# Mutations at the interface of a minibinder with a DUF1850 domain-containing protein

Target, a DUF1850 domain-containing protein: MTALCISAGVASITLYVNSFTLAWMHSVEKIRWEEQWTIHDNALHVVLASVRGSGAGMEPPPDAHLINGTWQYTPHTPPLQTLRLAHSPFTQGYELCFGGECYALDALMPELLTLDTMVLEACER

Starting minibinder, 64 residues: RSLKEVLIANAEFLKELAKEGEVTMYSIFRLKDLIDIAKETGDEEVSEESLKSFEKLIKEVEKQ

Structure prediction before any mutation:
């Protein structure tokens, strides 16, 4: 069964999903970035990136399309076994969306409040 | 931890990811976000020389 494993230090949770959206917000410009990911072949695959607003601070690539106020494009990130993310008390945390709902990642894993990094990885049952 | 210390830690993390071929938009974005916070707040412990060094690192990693 396809799953996403999220770990921070010794803490770990498993979500039985085959897709998720990972989102973050630029702390100064308040621009939201989203990436849609799928899980297959024991790897994480990014399939779509979306940037709301003007894209200040980070330019969309030339092949991006503007749809309903959102720039959309396909990232060139290769499939990853693991996705390592930095955490910081000075920046907004990530959001993880699945099952039609979005959750603050530090609410799902409060242990992140005291740690510098976390790991997302494809995991099978 | 101070903003200066967090900037240094994130720059080192980005360097490690680059060595392993694991750089993603998230690792680059986090360091860019911290640089922008330092510029907006005018934190005196974070020198202009340090900020330029972090920005140079981002440009080098983006070339990969």
């Amino acid at each position: 069964m396809t799953a996403l494993c999220i770990s921070a230090g010794v803490a770990s949770i498993t979500l039985y999903v085959n897709s998720f959206t990972l989102a973050w917000m630029h702390s100064v410009e308040k621009i939201r970035w989203e990436e849609q990911w799928t899980i297959h072949d024991n790897a994480l695959h990014v399939v779509l990136a979306s940037v709301r607003g003007s894209g200040a601070g980070m330019e969309p690539p030339p092949d991006a399309h503007l749809i309903n106020g959102t720039w959309q494009y396909t990232p060139h990130t290769p499939p990853l076994q693991t996705l390592r993310l930095a955490h910081s008390p000075f920046t907004q945390g990530y959001e993880l969306c699945f099952g039609g709902e979005c959750y603050a990642l530090d609410a799902l894993m409060p242990e992140l409040l005291t740690l510098d990094t976390m790991v997302l990885e494809a995991c099978e049952r | 931890r101070s903003l200066k210390e967090v900037l240094i830690a994130n720059a080192e993390f980005l360097k490690e990811l680059a060595k392993e071929g694991e750089v993603t938009m998230y690792s680059i974005f986090r360091l860019k976000d911290l640089i922008d916070i330092a510029k907006e707040t005018g934190d005196e412990e974070v020198s202009e020389e340090s900020l330029k060094s972090f920005e140079k690192l981002i440009k080098e990693v983006e070339k990969q």

The site combined target strands, bearing Trp24, His26, Trp33, Glu35 and Arg84, with loops bearing Ser27, Phe90, Thr91 and Tyr94. The binder's first helix lay against target Phe90 and the Arg84 strand, while its second ran from target Trp24 toward Ser27 and Val28.

All structures and changes in binding were predicted, not measured. Each variant was made from the running best and compared with it. Residues below belong to the binder unless assigned to the target.

## The middle of the second helix

Glutamine in place of Asp33 was computed to be unfavorable. The aspartate had rested against target His26 and Thr91 and hydrogen-bonded to both the side chain and backbone of target Ser27. The variant could not be placed reliably, so its contacts were unknown, but a longer, neutral side chain may have been unable to reproduce those bonds.

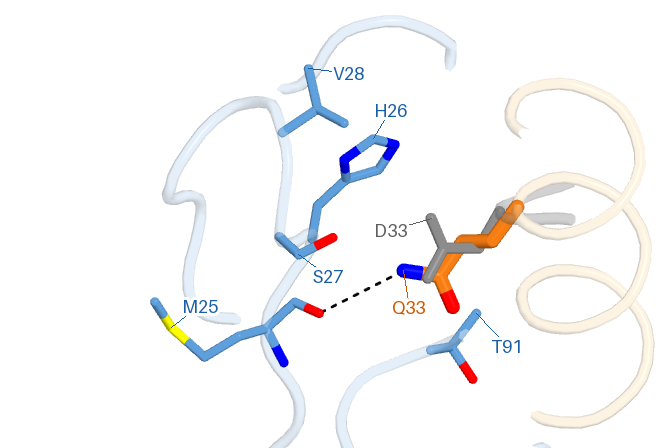
Glutamine (orange) in place of Asp33 (gray), with target residues including His26, Ser27 and Thr91 in blue. In every panel, a dashed line is a polar contact in that particular model; some don't hold up in repeat predictions, and the text doesn't count them.

Leucine in place of Met25 was neutral in the calculation. Methionine had only grazed target Glu35 and Tyr73, whereas leucine met target Trp33, and Lys32 gained a hydrogen bond to the backbone of target Gly57. These contacts brought no evident benefit, and the starting design was retained.

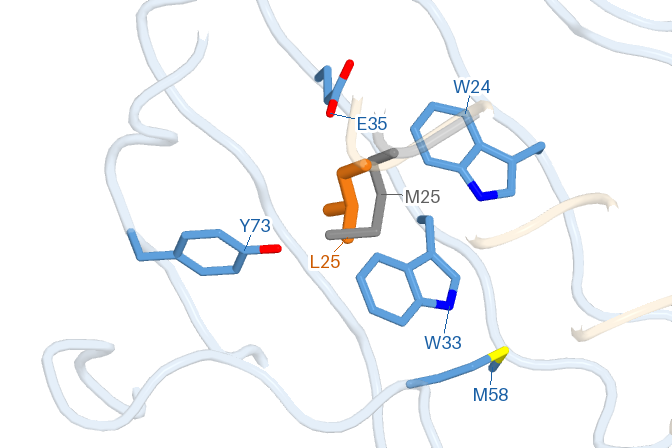
Leucine in place of Met25, near target Trp33, Glu35 and Tyr73.

Tyrosine in place of Leu3, with tryptophan in place of Phe29, left predicted binding about unchanged. Position 3, on the first helix, still touched target Phe90. The larger ring at 29 kept target Trp24, His26 and Met58 but lost Trp33, and binder Ile37 lost target Phe90. Neither mutation was kept.

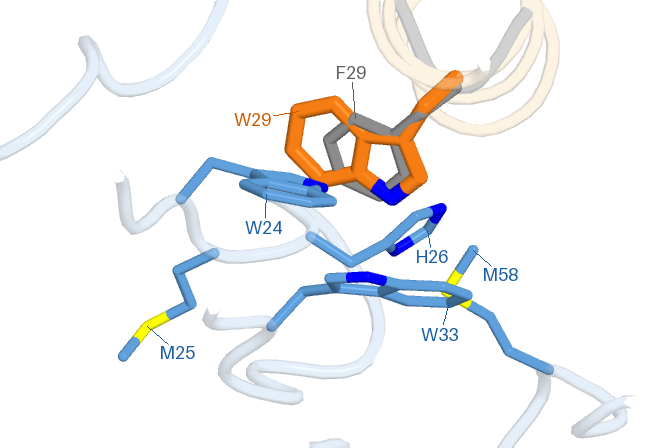
Tryptophan in place of Phe29, among target Trp24, His26, Trp33 and Met58.

Alanine in place of Ser2, with tryptophan in place of Phe29, gave a predicted gain and became the running best. This time the tryptophan kept all of the phenylalanine's partners, including target Trp33, and Met25 settled against target Glu35. Position 2, in the opening loop, only brushed target Phe90 before and after. Fuller aromatic packing may have helped, but neither mutation was tested alone.

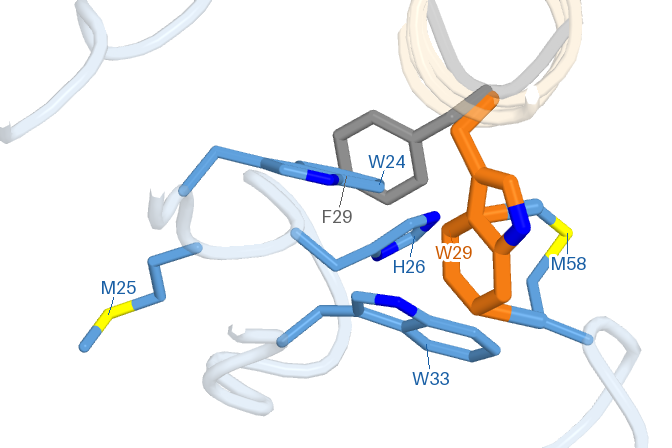
Tryptophan in place of Phe29, beside target Trp24, His26, Trp33 and Met58.

Phenylalanine in place of Trp29, with histidine in place of Arg30, produced a large predicted gain, and both were carried forward. Arginine had hydrogen-bonded to target Thr91 and Tyr94 and the backbones of target Ala86 and Gln92. Histidine kept only the Thr91 bond while fitting against target Ala86, Thr91 and Tyr94. The restored Phe29 lacked the contact with target Met58, and Glu16 replaced Glu20 in a salt bridge to target Arg84. A compact ring may have been less costly to bury than a flexible, charged arginine, although its effect was not separated from the reversion.

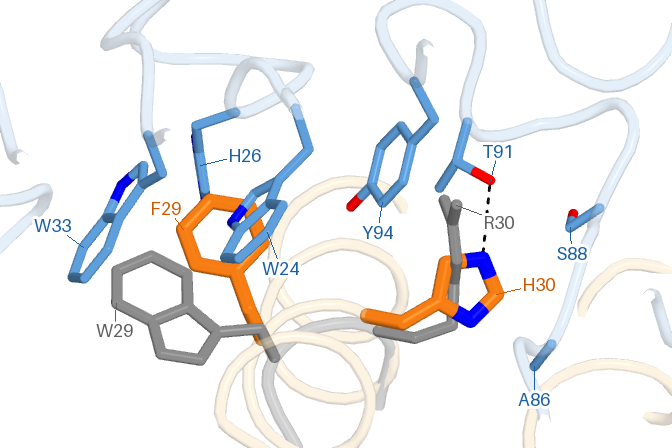
Histidine in place of Arg30 and phenylalanine in place of Trp29, with target Trp24, Trp33, Ala86, Thr91 and Tyr94.

## Along the second helix, from target strands to loops

Lysine in place of Leu34, with tryptophan in place of Asp36, was strongly disfavored by the calculation. Leucine had covered target Thr91, and aspartate had hydrogen-bonded to target His26. No dependable binding geometry emerged. Either a charge at a nonpolar contact or a bulky ring at a polar one could have been responsible.

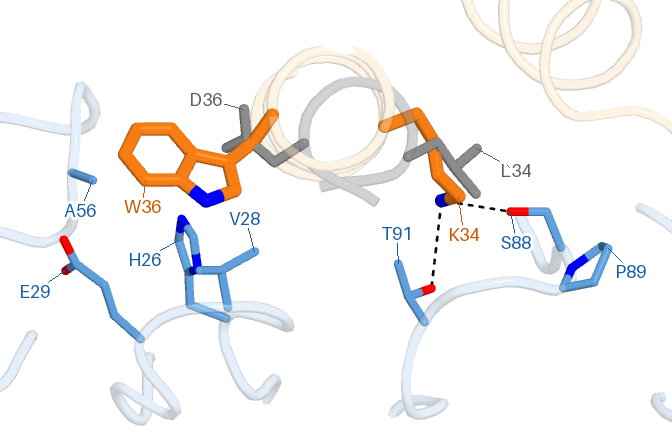
Tryptophan in place of Asp36 and lysine in place of Leu34, near target His26, Val28 and Thr91.

Threonine in place of Val6, with arginine in place of Tyr26, brought a predicted loss. Threonine preserved the first helix's contact with target Phe90. Tyrosine had lain against target Trp24, Leu85 and Tyr94 and bonded to the backbone of target Ala86. Arginine gave up the last two partners for a salt bridge with target Glu35, perhaps a poor exchange in such hydrophobic surroundings.

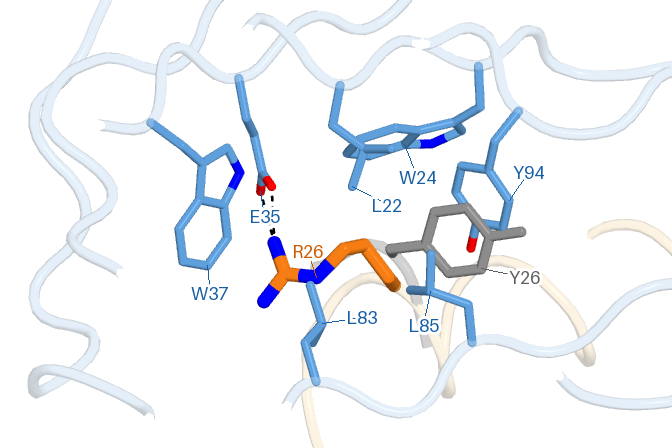
Arginine in place of Tyr26, with target Trp24, Glu35, Leu85 and Tyr94.

Serine in place of Phe29, with histidine in place of Ile37, was computed to be highly unfavorable. Serine hydrogen-bonded to target Trp24 and still touched target Trp33, but the ring's packing against target Trp24 and His26 was gone. Histidine kept target Phe90 and lost Ser27. Both mutations made nonpolar contacts more polar, which plausibly explained the result.

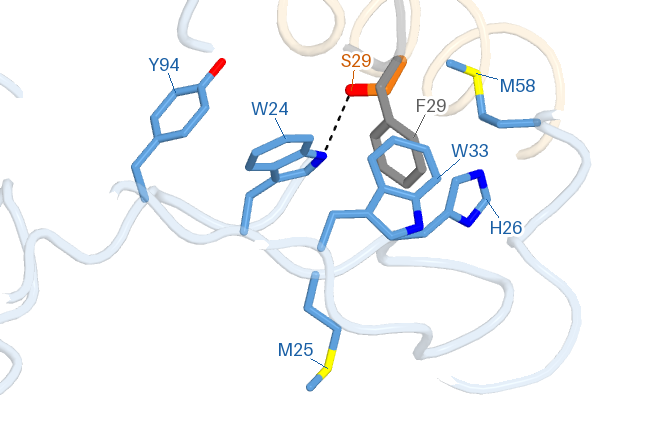
Serine in place of Phe29, among target Trp24, His26 and Trp33.

Serine in place of Ala2, with tyrosine in place of Ile37, led to a large predicted loss. Position 2 remained marginal to the interface. Isoleucine had spanned target Ser27 and Phe90, while tyrosine, like histidine, reached only Phe90, and binder Tyr26 lost its bond to target Ala86. A ring may have fitted poorly between these loops, though the reversion at position 2 could also have mattered.

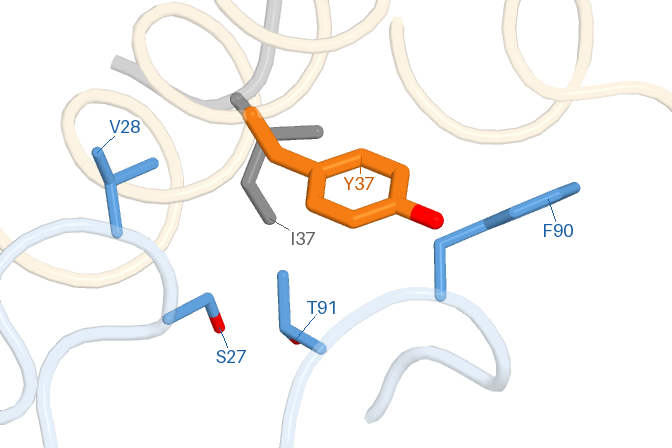
Tyrosine in place of Ile37, near target Ser27, Val28 and Phe90.

Tryptophan in place of Tyr26 was disfavored by the calculation. It reached more of the target, adding Leu22, Ala23, Trp33 and Glu34, and hydrogen-bonded to target Glu35 instead of Ala86. However, binder Phe29 lost target Trp24 and His26, suggesting that the larger ring gained its contacts at a neighbor's expense.

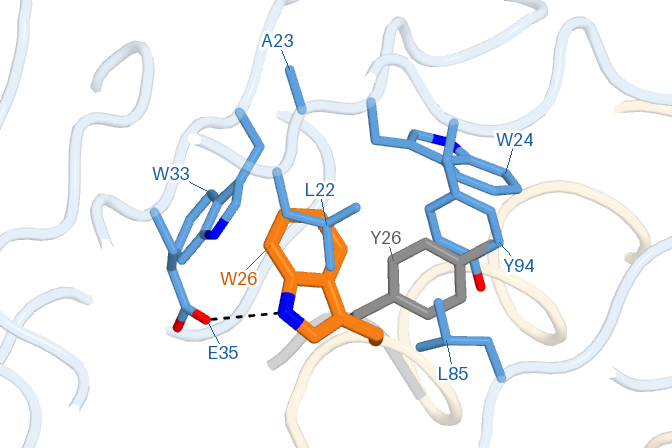
Tryptophan in place of Tyr26, with target Leu22, Trp24, Trp33 and Glu35.

## Charged and polar contacts

Arginine in place of Glu16, with tryptophan in place of Glu22, was computed to be very unfavorable. Both glutamates, one on the first helix and one in the following loop, had formed salt bridges with target Arg84. Arg16 now set a positive charge beside that residue, and Trp22 lay against target Thr77 and Pro78. The lost charge complementarity was a likely cause.

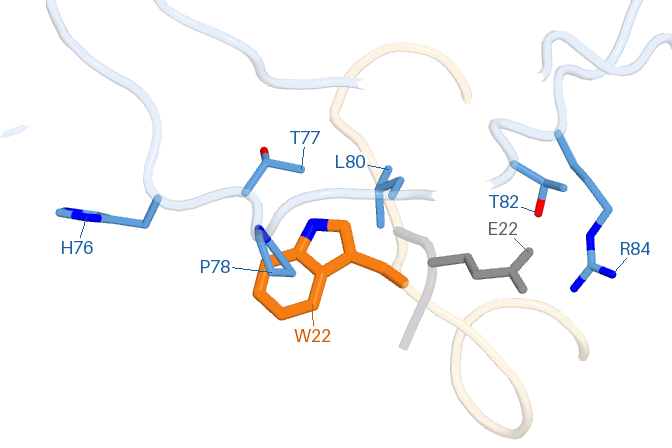
Tryptophan in place of Glu22, near target Thr77, Pro78 and Arg84.

Methionine in place of Lys32, with leucine in place of Asp33, gave a large predicted loss. Lysine had touched target Met58, and aspartate had hydrogen-bonded to target Ser27 and Tyr94. The variant's placement was uncertain, but a leucine side chain cannot form such bonds. Together with the glutamine result, this pointed to a preference for aspartate at 33.

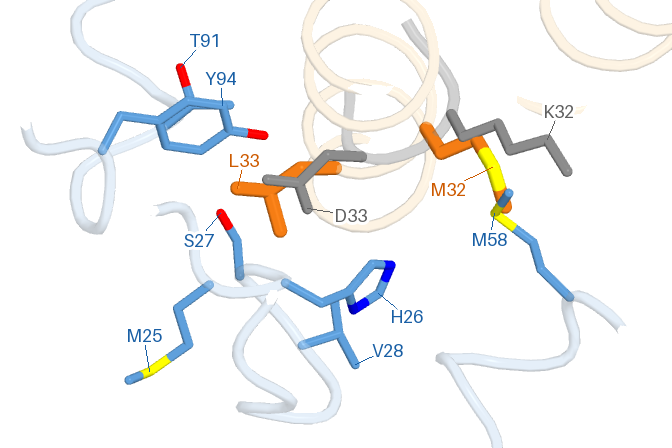
Leucine in place of Asp33 and methionine in place of Lys32, overlaid on the earlier design's pose beside target His26, Ser27 and Met58.

Lysine in place of Arg1, with serine in place of His30, was computed to be unfavorable. Lysine maintained the salt bridge to target Asp116. Serine lost the bond to target Thr91 and scarcely reached target Ala86 and Tyr94, making the shortened side chain at 30 the likelier cause.

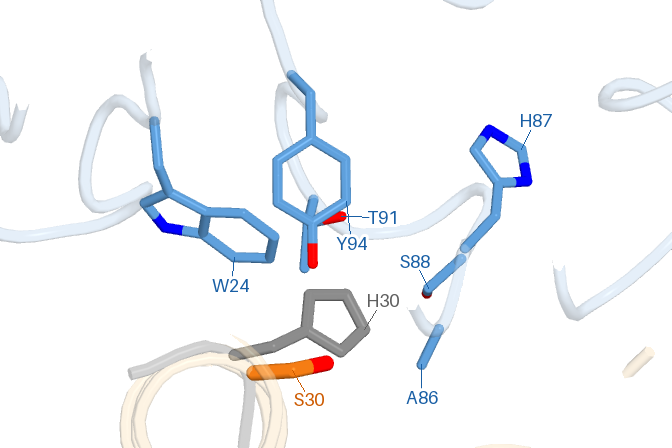
Serine in place of His30, with target Ala86, Thr91 and Tyr94.

## The first helix and the pocket beside target Leu85

Tryptophan in place of Val6, with histidine in place of Phe13, was heavily disfavored by the calculation. Tryptophan extended beyond target Phe90 to Ser88, Pro89 and Asp116. Histidine kept the phenylalanine's contacts with target Arg84 and Ala86 and bonded to the Arg84 backbone, while binder Glu16 lost its salt bridge. The contacts did not readily explain so large an effect.

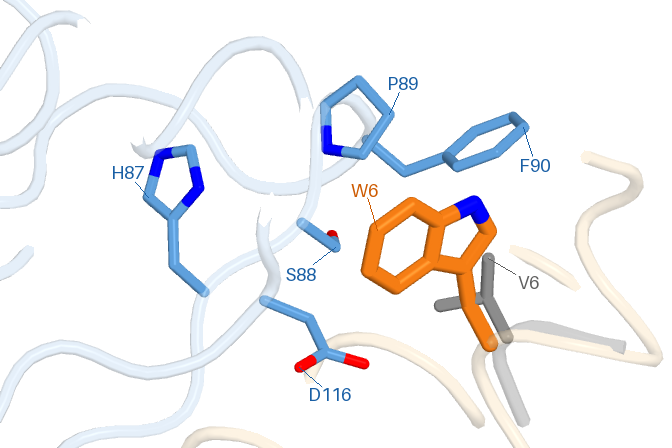
Tryptophan in place of Val6, beside target Ser88, Pro89, Phe90 and Asp116.

Arginine in place of Tyr26, now alone, yielded a predicted loss. It again paired with target Glu35, but lost target Leu85, Tyr94 and Ala86, and binder His30 lost its bond to target Thr91. Arginine was therefore sufficient to weaken predicted binding without the mutation at position 6.

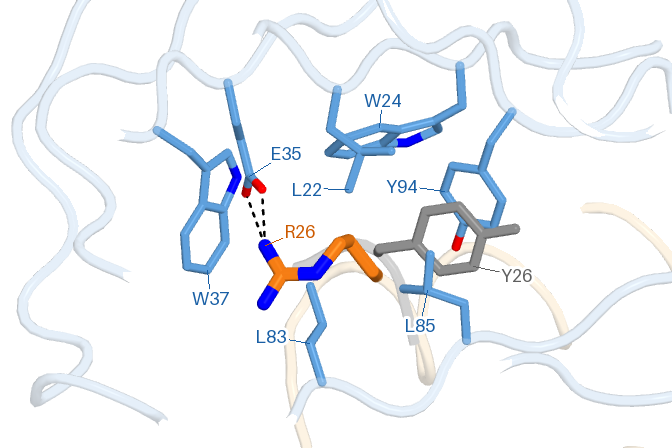
Arginine in place of Tyr26, near target Trp24, Glu35 and Leu85.

Arginine in place of Phe13, with serine in place of Asp36, was computed to be strongly unfavorable. Arginine only skimmed target Arg84 and Ala86, where the ring had rested, and binder Glu16, Leu17 and Glu22 all lost their interactions with target Arg84. On the second helix, serine retained a hydrogen bond to target His26 and added contact with target Val28. Charge repulsion at position 13 thus seemed the more probable explanation.

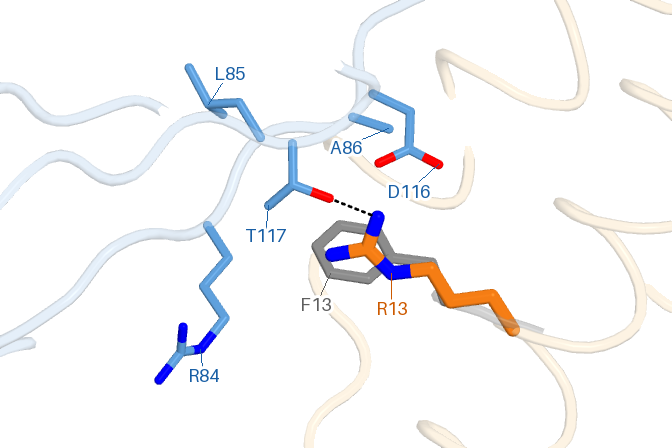
Arginine in place of Phe13, with target Arg84, Ala86 and Thr117.

Tryptophan in place of Asn10, with serine in place of Phe13, resulted in a predicted loss. Tryptophan firmed up a faint contact with target Ala86, but serine made no lasting contact, and the same interactions with target Arg84 disappeared. A ring one helical turn away apparently could not stand in for Phe13.

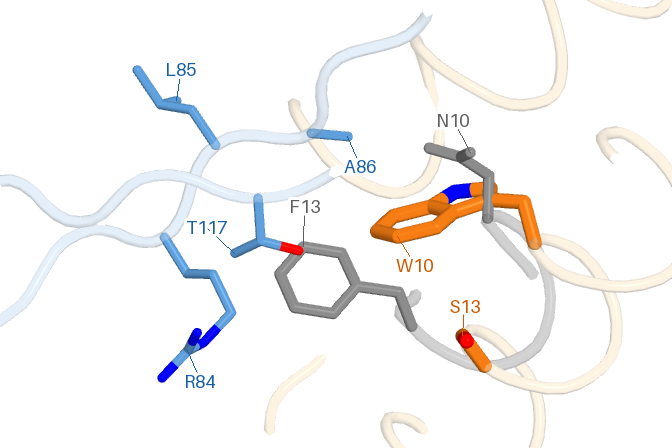
Serine in place of Phe13 and tryptophan in place of Asn10, near target Arg84, Leu85 and Ala86.

Alanine in place of Tyr26 was favored by the calculation and became the running best. Alanine still touched target Trp24 and Tyr94, and its backbone hydrogen-bonded to the latter, although the bond to target Ala86 was gone. Binder Phe13 took up contact with target Leu85, and binder His30 switched its hydrogen bond from target Thr91 to Ser88. A small side chain may have let the helix seat better, consistent with the results for arginine and tryptophan.

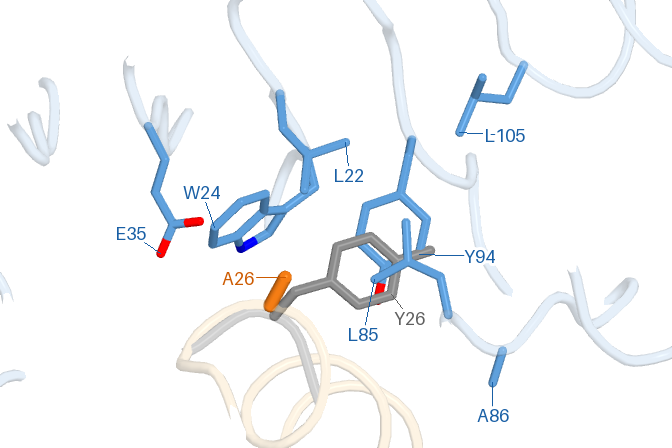
Alanine in place of Tyr26, with target Trp24, Leu85 and Tyr94.

## The whole interface

The best design overall carried alanine in place of Ser2, alanine in place of Tyr26 and histidine in place of Arg30. It showed a large predicted gain over the start, and its interface was modelled with confidence.

Final sequence: RALKEVLIANAEFLKELAKEGEVTMASIFHLKDLIDIAKETGDEEVSEESLKSFEKLIKEVEKQ

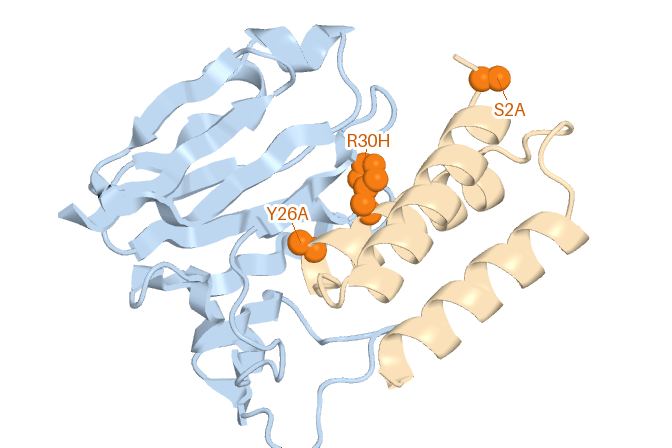
The final complex, with the target pale blue, the binder pale orange and the side chains that differ from the start as orange spheres.

On the second helix, the predictions favored a small residue at 26, an aromatic ring at 29 against target Trp24, His26 and Trp33, and histidine at 30 beside target Ala86 and Thr91. They also favored aspartate at 33 to bond with target Ser27, and isoleucine at 37 between target Ser27 and Phe90. Around target Arg84, they preferred phenylalanine at 13 and acidic residues at 16 and 22, while binder Leu3 and Val6 covered target Phe90. Of these preferences, only those at 26 and 33 rested on single mutations.

The predictions argued against positive charge near target Arg84, arginine or tryptophan at 26, and rings at 37. Variants with serine at 13, 29 or 30 were also disfavored, as was added bulk that made new contacts while neighboring residues lost theirs.